Designing a minibinder against a Methylacidiphilum TPR protein

The target is a TPR repeat-containing protein from Methylacidiphilum, or possibly one domain of it.

Target sequence: MGFTFSMTLNEFMDIIEKNDSPPEFLSPPLQALFFEKKGNWERAHRIVQRYEDKDCCWVHAFLHRKEGDISNSRYWYARAGKEAGEDFEAEWRSIALSLLGR

The starting design is a helical minibinder of 93 residues: QRREEEERRRAERSREQIRRFFRRAVDELMRFAEREGMTAEEIKEEGSREYNRHAARSGSPEDAAFFEELHEELLEEIERQAREQAERAARTQ

Backbone model:
């Protein structure tokens, strides 16, 4: 039986729009994306730096690329097994869809 | 006080969003279960596993009570829908 409860991107965006803090039932990388979308880079970074799984590494890389720390972002992209996107909004969405699909 | 009331409203909004998500997820599970021919017991086991995977991250006692109540509601919904599916299947034999 391989069924998974998956949140849609619309549901996640609605949560982001209507809350000041991410619900605790969201996974850490989703909580970091929540804070990043709210403009709180520091909170997002504090979350992902505690974890070493590939999902958190991908968000971590994205955060450093967005702040302009390219050499640090490359380190984290390599650990995530991902490559930098060109468009920040498109990459944010890609990360979110990847996380929500699981 | 105003601050306490605002926090209560936020908690209610968040819980409404969470409930909406899980109810939609159960509806999807029931469609999957019908295609796969799952029994009510199999559906409840799968639903509980996925529910617990999401709910286990909460640490507050207040959230724990909410999630326990929601879990029971979802299991009742699964049982109700599974019964309806079995009745439909019996009618189309």
């Amino acid at each position: 039986m391989g069924f998974t409860f998956s949140m849609t991107l619309n549901e996640f965006m609605d949560i982001i729009e209507k809350n000041d803090s991410p619900p605790e039932f969201l996974s850490p990388p989703l909580q970091a994306l929540f804070f990043e979308k709210k403009g709180n880079w520091e909170r997002a970074h504090r979350i992902v730096q505690r974890y070493e799984d590939k999902d958190c590494c991908w968000v971590h890389a994205f955060l450093h690329r967005k702040e302009g720390d390219i050499s640090n972002s490359r380190y984290w992209y390599a650990r995530a097994g991902k490559e930098a996107g060109e468009d920040f909004e498109a990459e944010w969405r890609s990360i979110a869809l990847s996380l929500l699909g699981r | 006080q105003r601050r306490e009331e605002e926090e209560r409203r936020r908690a209610e909004r968040s819980r409404e969003q969470i409930r909406r998500f899980f109810r939609r997820a159960v509806d999807e599970l029931m469609r999957f279960a019908e295609r796969e021919g799952m029994t009510a017991e199999e559906i409840k086991e799968e639903g509980s596993r996925e529910y617990n995977r999401h709910a286990a991250r909460s640490g507050s006692p207040e959230d724990a009570a909410f999630f326990e109540e929601l879990h029971e509601e979802l299991l009742e919904e699964i049982e109700r829908q599974a019964r309806e599916q079995a009745e439909r299947a019996a009618r189309t034999q």

The site lies mainly in the target's N-terminal stretch: a loop from M1 to T8, a helix bearing E11, D14, I15 and K18, and a second loop from N19 to S27. All structures and outcomes here are a model's predictions, untested by experiment.

Substitutions are always in the binder. Each mutant is built from and compared with the reference, the best design so far, beginning with the starting design.

1. What does F21->V + R49->W do? Prediction: The mutant is far less likely to bind, by the model. In the reference, F21 on helix 1 lies against target F5, S6, M7 and F25, while R49 on helix 2 only grazes target F3. The mutant cannot be placed reliably on the target, so its contacts are unknown. Losing a large ring from a hydrophobic patch is a plausible cause, though the tryptophan may contribute.

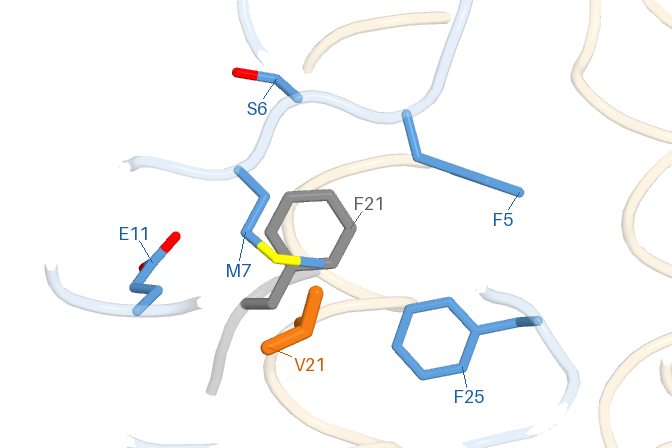
F21->V beside target F5, S6, M7, E11 and F25, with the old side chain gray, the new one orange and target residues blue. Each close-up shows one of several predicted models, with close polar atoms joined by dashes; some don't hold up in repeat predictions, and the text doesn't count them.

2. How does A65->E + F67->M fare? Prediction: Predicted affinity is about unchanged, and the reference stays. On helix 3, position 65 has no lasting target contact in either form, and methionine gives up the contact F67 made with target F25. Binder Q17 and I18 pick up target K18 and P23, respectively. The F67 contact appears dispensable.

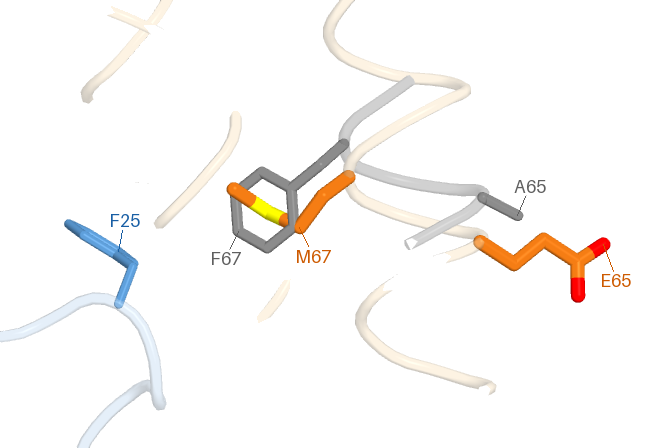
F67->M and A65->E, shown with target F25.

3. What follows from R10->E? Prediction: It is expected to enhance affinity, and becomes the reference. R10 on helix 1 formed a salt bridge with target D20. Glutamate instead rests against target N19 and D20 and hydrogen-bonds to the backbone of target D20 and S21. Binder D63 also no longer sits near the like charge of target E24. These changes may outweigh the cost of putting an acid beside D20.

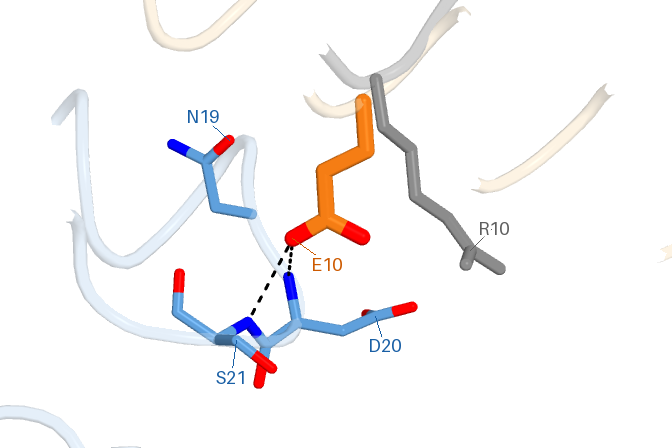
R10->E with target N19, D20 and S21.

4. What is the effect of F21->Y + H54->K? Prediction: Predicted affinity decreases sharply. Tyrosine keeps target F5, M7 and F25 but loses S6, while lysine on helix 2 preserves the histidine's hydrogen bond to the target F5 backbone. Binder L29 loses target F5, and binder D63 again approaches target E24. The added hydroxyl may fit the hydrophobic patch poorly, but the lysine's effect cannot be separated from it.

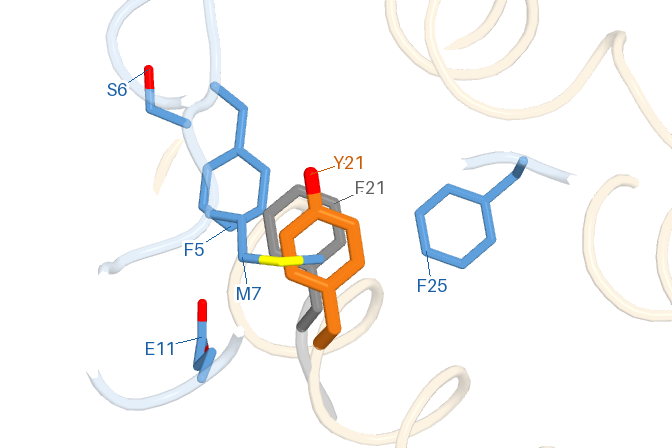
F21->Y among target F5, S6, M7, E11 and F25.

5. What about R13->F + E46->W? Prediction: This is a large predicted loss. R13 on helix 1 hydrogen-bonded to the backbone of target K18; phenylalanine can only lean against that residue. On helix 2, W46 trades the glutamate's contact with target M1 for packing and a backbone hydrogen bond at target F3. Binder D63 is again near target E24. The lost arginine bond may matter, though either substitution could be responsible.

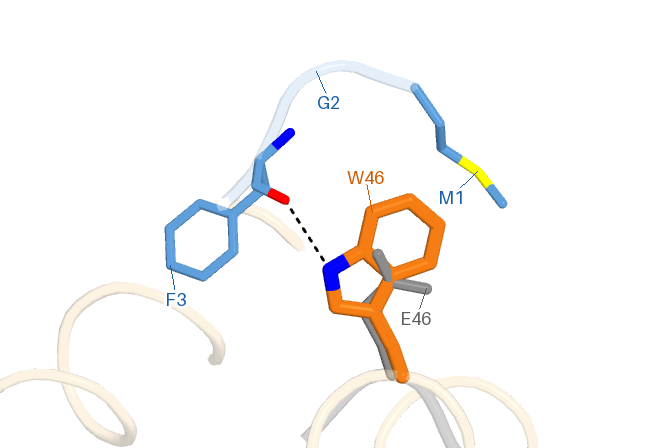
E46->W with target M1, G2 and F3.

6. How does Q17->S + D63->F compare? Prediction: The mutant is more likely to bind, by the model, and is the new reference. Q17 on helix 1 reached target D14, I15 and N19; serine keeps only the hydrogen bond to N19. On helix 3, F63 brushes target E24, where aspartate had no stable contact. Binder R13 gains a salt bridge with target D20, binder S14 a backbone hydrogen bond with target N19, and binder I18 a contact with target P23. A smaller residue may let helix 1 settle against this loop, although removing the acid could also help.

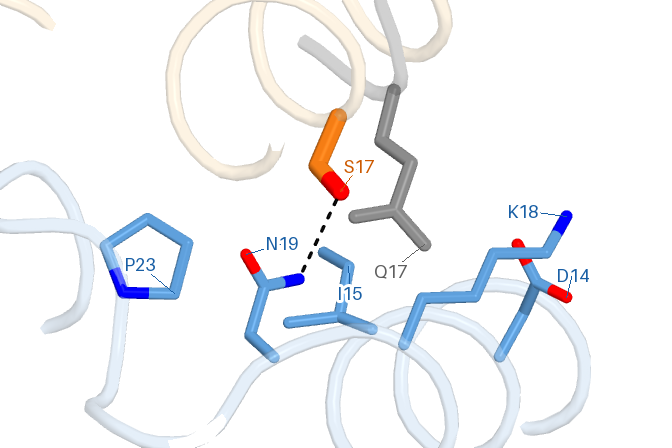
Q17->S with target D14, I15, K18, N19 and P23.

7. What happens with V26->A + F32->V? Prediction: The pair is expected to reduce affinity greatly. Both lie on helix 1. Alanine loses the valine's faint contact with target F5, while V32 still meets target F3, as F32 did. Smaller side chains probably cover these aromatic rings less well, or support the binder's own fold less well.

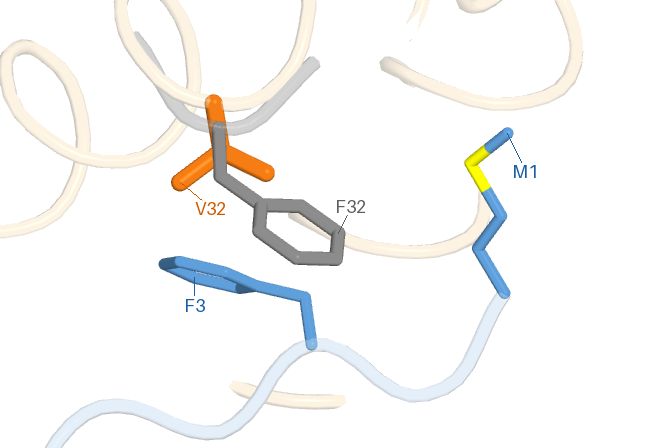
F32->V with target M1 and F3.

8. What comes of A25->Q + F32->Y? Prediction: There is no clear predicted gain or loss, so the reference stands. On helix 1, glutamine keeps the alanine's contact with target F5 and adds a hydrogen bond to the target S6 backbone. Tyrosine stays against target F3. However, binder F21 loses its contact with target F5, and binder H54 its hydrogen bond there, so the changes may cancel.

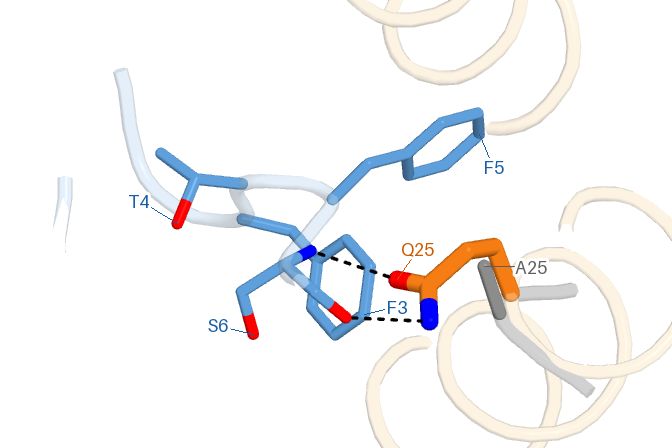
A25->Q with target F3, T4, F5 and S6.

9. What does H54->F + E76->A bring? Prediction: Predicted affinity decreases. H54 both touched target F5 and hydrogen-bonded to its backbone. Phenylalanine lies against target F5 and F25 but has no side-chain donor or acceptor to keep that bond. Binder F21 also loses target F5, and binder S58 no longer rests on target E24. Position 76 on helix 3 stays clear of the target, making position 54 the likelier cause.

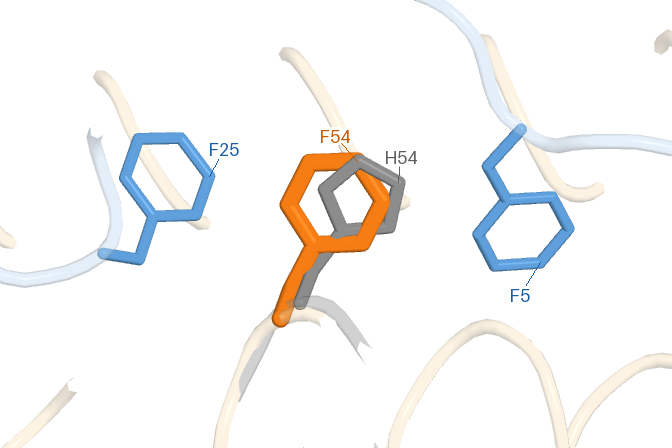
H54->F with target F5 and F25.

10. What does F32->Y do alone? Prediction: The mutant is less likely to bind, by the model. Either ring sits against target F3, and the hydroxyl finds no hydrogen-bonding partner on the target. Binder S58 stops resting on target E24, but the contacts offer little explanation. Since mutant 8 held level with the same tyrosine, A25->Q appears to have compensated there.

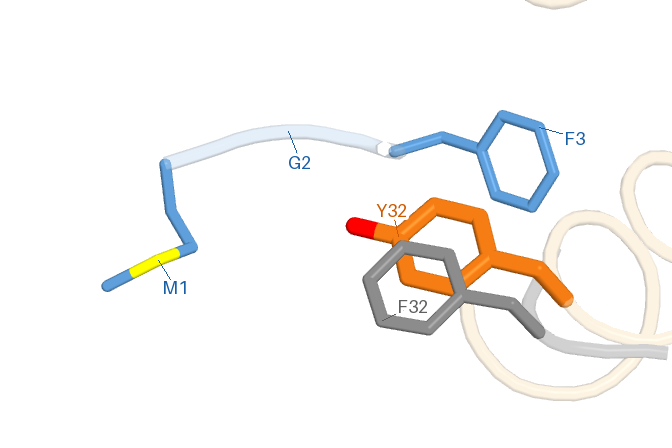
F32->Y with target M1, G2 and F3.

11. How does Y51->Q + S60->L turn out? Prediction: Predicted affinity decreases steeply. Y51 on helix 2 lightly touched target F5, as S60 in the following loop did target E24; neither replacement keeps a lasting contact. Farther away, binder R13 loses its hydrogen bond to target K18 and its salt bridge with target D20. Such distant effects suggest a shift in the binder's shape or placement.

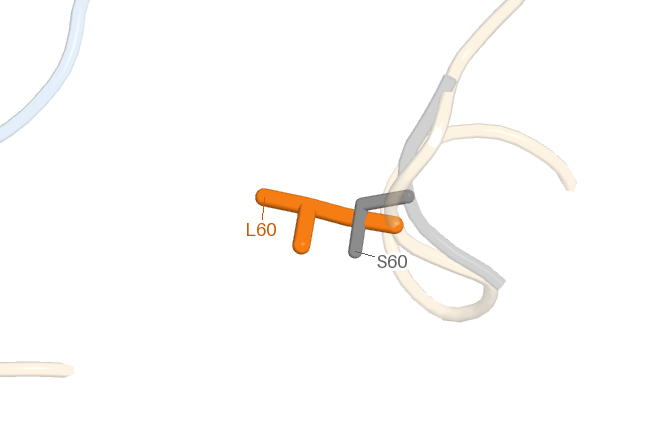
S60->L, with the old binder laid onto the new pose and no target residue close enough to be drawn.

12. What results from F21->I + R57->Y? Prediction: The result is a large predicted loss. Isoleucine keeps target F5 and M7 and reaches E11, but loses S6 and F25. Tyrosine on helix 2 still meets target F25, without the arginine's hydrogen bond to its backbone or contact with target S27. Binder I18 and F22 also lose target P23 and F25, respectively. Both substitutions probably loosen the hold around target F25.

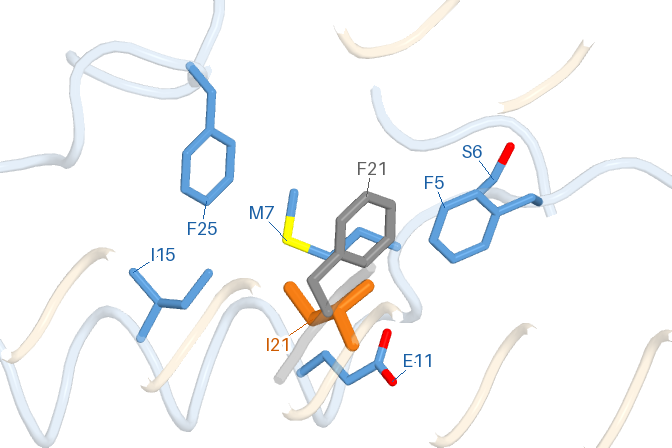
F21->I among target F5, S6, M7, E11, I15 and F25.

13. What does H54->F do by itself? Prediction: It is expected to reduce affinity. As in mutant 9, the ring touches target F5 and F25, the hydrogen bond to the F5 backbone disappears, and binder F21 loses target F5. This substitution is thus enough for a predicted loss without E76->A. The extra hydrophobic contact apparently does not repay what it displaces.

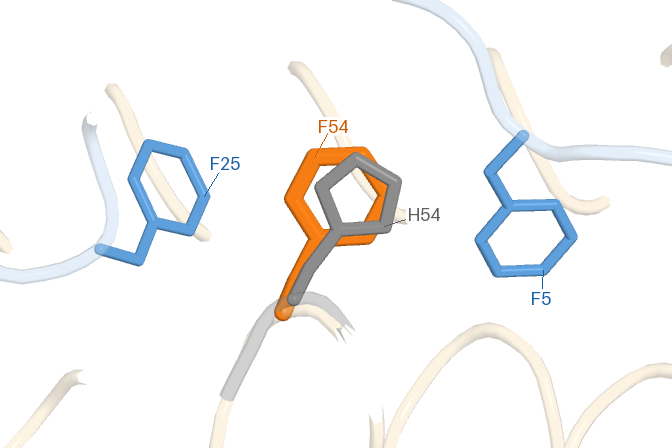
H54->F as a single substitution, with target F5 and F25.

14. And S14->Q + H54->F? Prediction: The mutant is about as likely to bind as the reference, by the model, and is not kept. F54 again lacks the hydrogen bond to target F5. On helix 1, Q14 retains the serine's backbone hydrogen bond with target N19, lies against target N19 and P23, and bonds to the target S21 backbone. Binder G59 and S60 also gain backbone hydrogen bonds with target E24. Comparison with mutant 13 suggests that glutamine offsets the cost of F54.

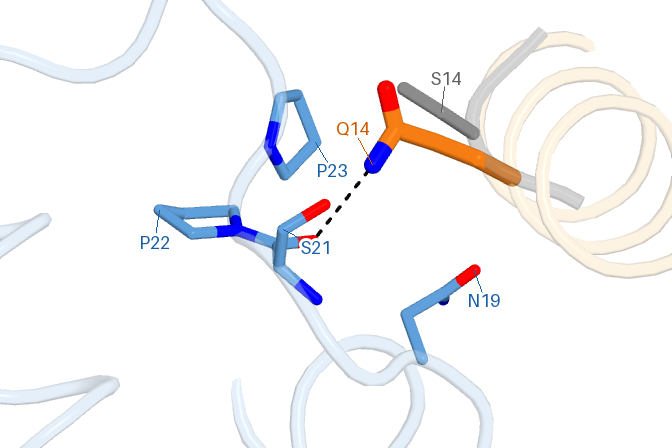
S14->Q with target N19, S21, P22 and P23.

15. Where does Y51->F + G59->K lead? Prediction: Predicted affinity increases, and this mutant becomes the reference. Position 51 only skims target F5 before and after, as loop position 59 does target E24. Binder E62 is no longer close to the like charge of target E24. Lysine may suit this acidic neighborhood, though no salt bridge forms, and F51 keeps a ring while shedding a hydroxyl. The contacts do not settle which helps.

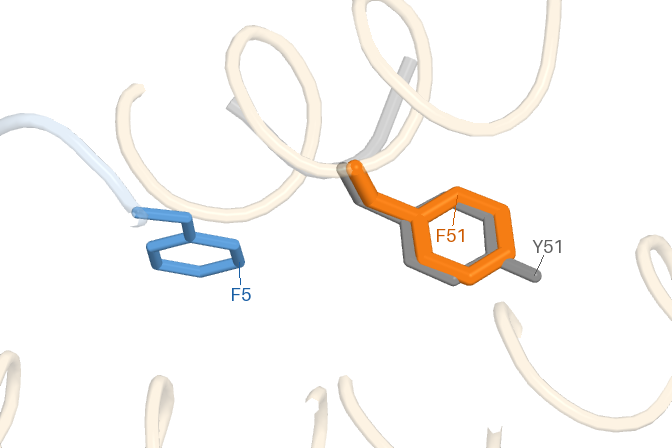
Y51->F with target F5.

16. What is the outcome of E10->Y + S17->R? Prediction: The mutant is much less likely to bind, by the model. Tyrosine removes the like charge near target D20 and rests on target S21. Arginine keeps the hydrogen bond to target N19 and also presses against it. Yet the contacts gained in mutant 6, from binder R13, S14 and I18 to target D20, N19 and P23, all vanish. The bulkier residues may push helix 1 off this loop.

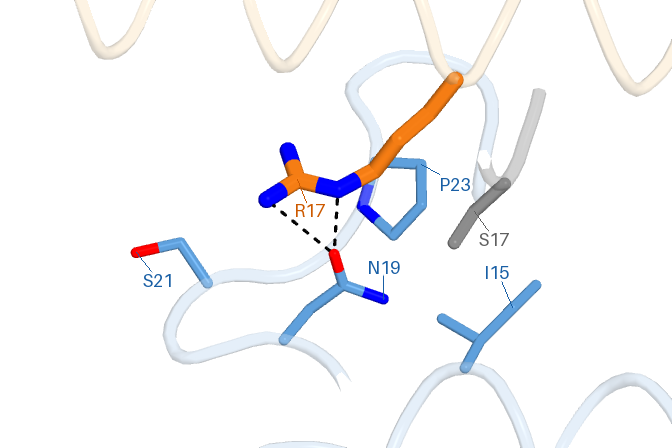
S17->R with target I15, N19, S21 and P23.

17. What does S17->G + S58->A change? Prediction: It is expected to reduce affinity substantially. Glycine loses the hydrogen bond to target N19, and alanine in the binder's loop loses the one to target E24, now only grazing it. The salt bridge between binder R13 and target D20 goes too. Both hydroxyls may be useful, and glycine may also destabilize helix 1.

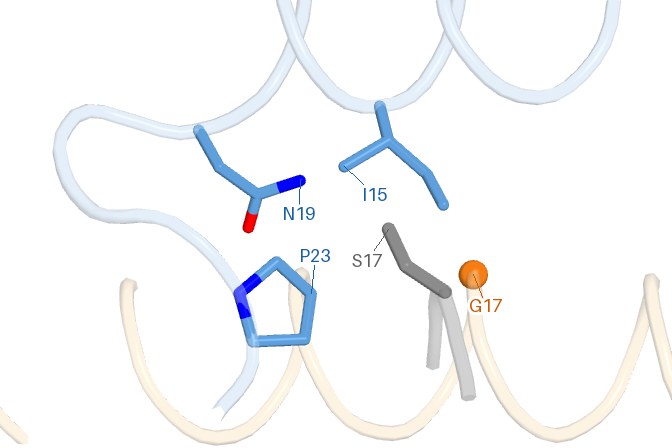
S17->G with target I15, N19 and P23.

The best design overall is mutant 15, which carries R10->E + Q17->S + Y51->F + G59->K + D63->F. By the model, it is far more likely to bind than the starting design, and its interface is predicted with confidence.

Final sequence: QRREEEERREAERSRESIRRFFRRAVDELMRFAEREGMTAEEIKEEGSREFNRHAARSKSPEFAAFFEELHEELLEEIERQAREQAERAARTQ

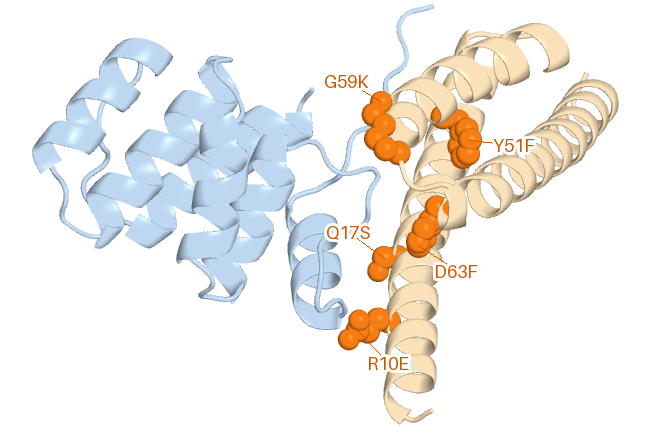
The final complex, with the target pale blue, the binder pale orange and side chains that differ from the start as orange spheres.

What does this target want from a binder? The predictions favor a hydrophobic face over target F3, F5, M7 and F25, supplied by binder I18, F21, F22, A25, L29 and F32. Phenylalanine is preferred at 32 and apparently at 21, where every replacement, always paired with another substitution, came with a large predicted loss.

Around that face, the predictions favor polar side chains that reach the target's exposed backbone: binder R13 to target K18, R24 to S6, E50 and H54 to F5, and R57 to F25. Glutamate is favored over arginine at binder position 10, despite the nearby target D20, with which binder R13 pairs. Small hydrogen-bonding residues seem to suit binder positions 17 and 58, opposite target N19 and E24, and a ring seems to suit 51.

The predictions argue against shrinking the hydrophobic face, adding hydroxyls to its rings, placing phenylalanine at binder position 54, or putting a very large side chain or none at 17. More tentatively, they favor keeping the binder's acids away from target E24.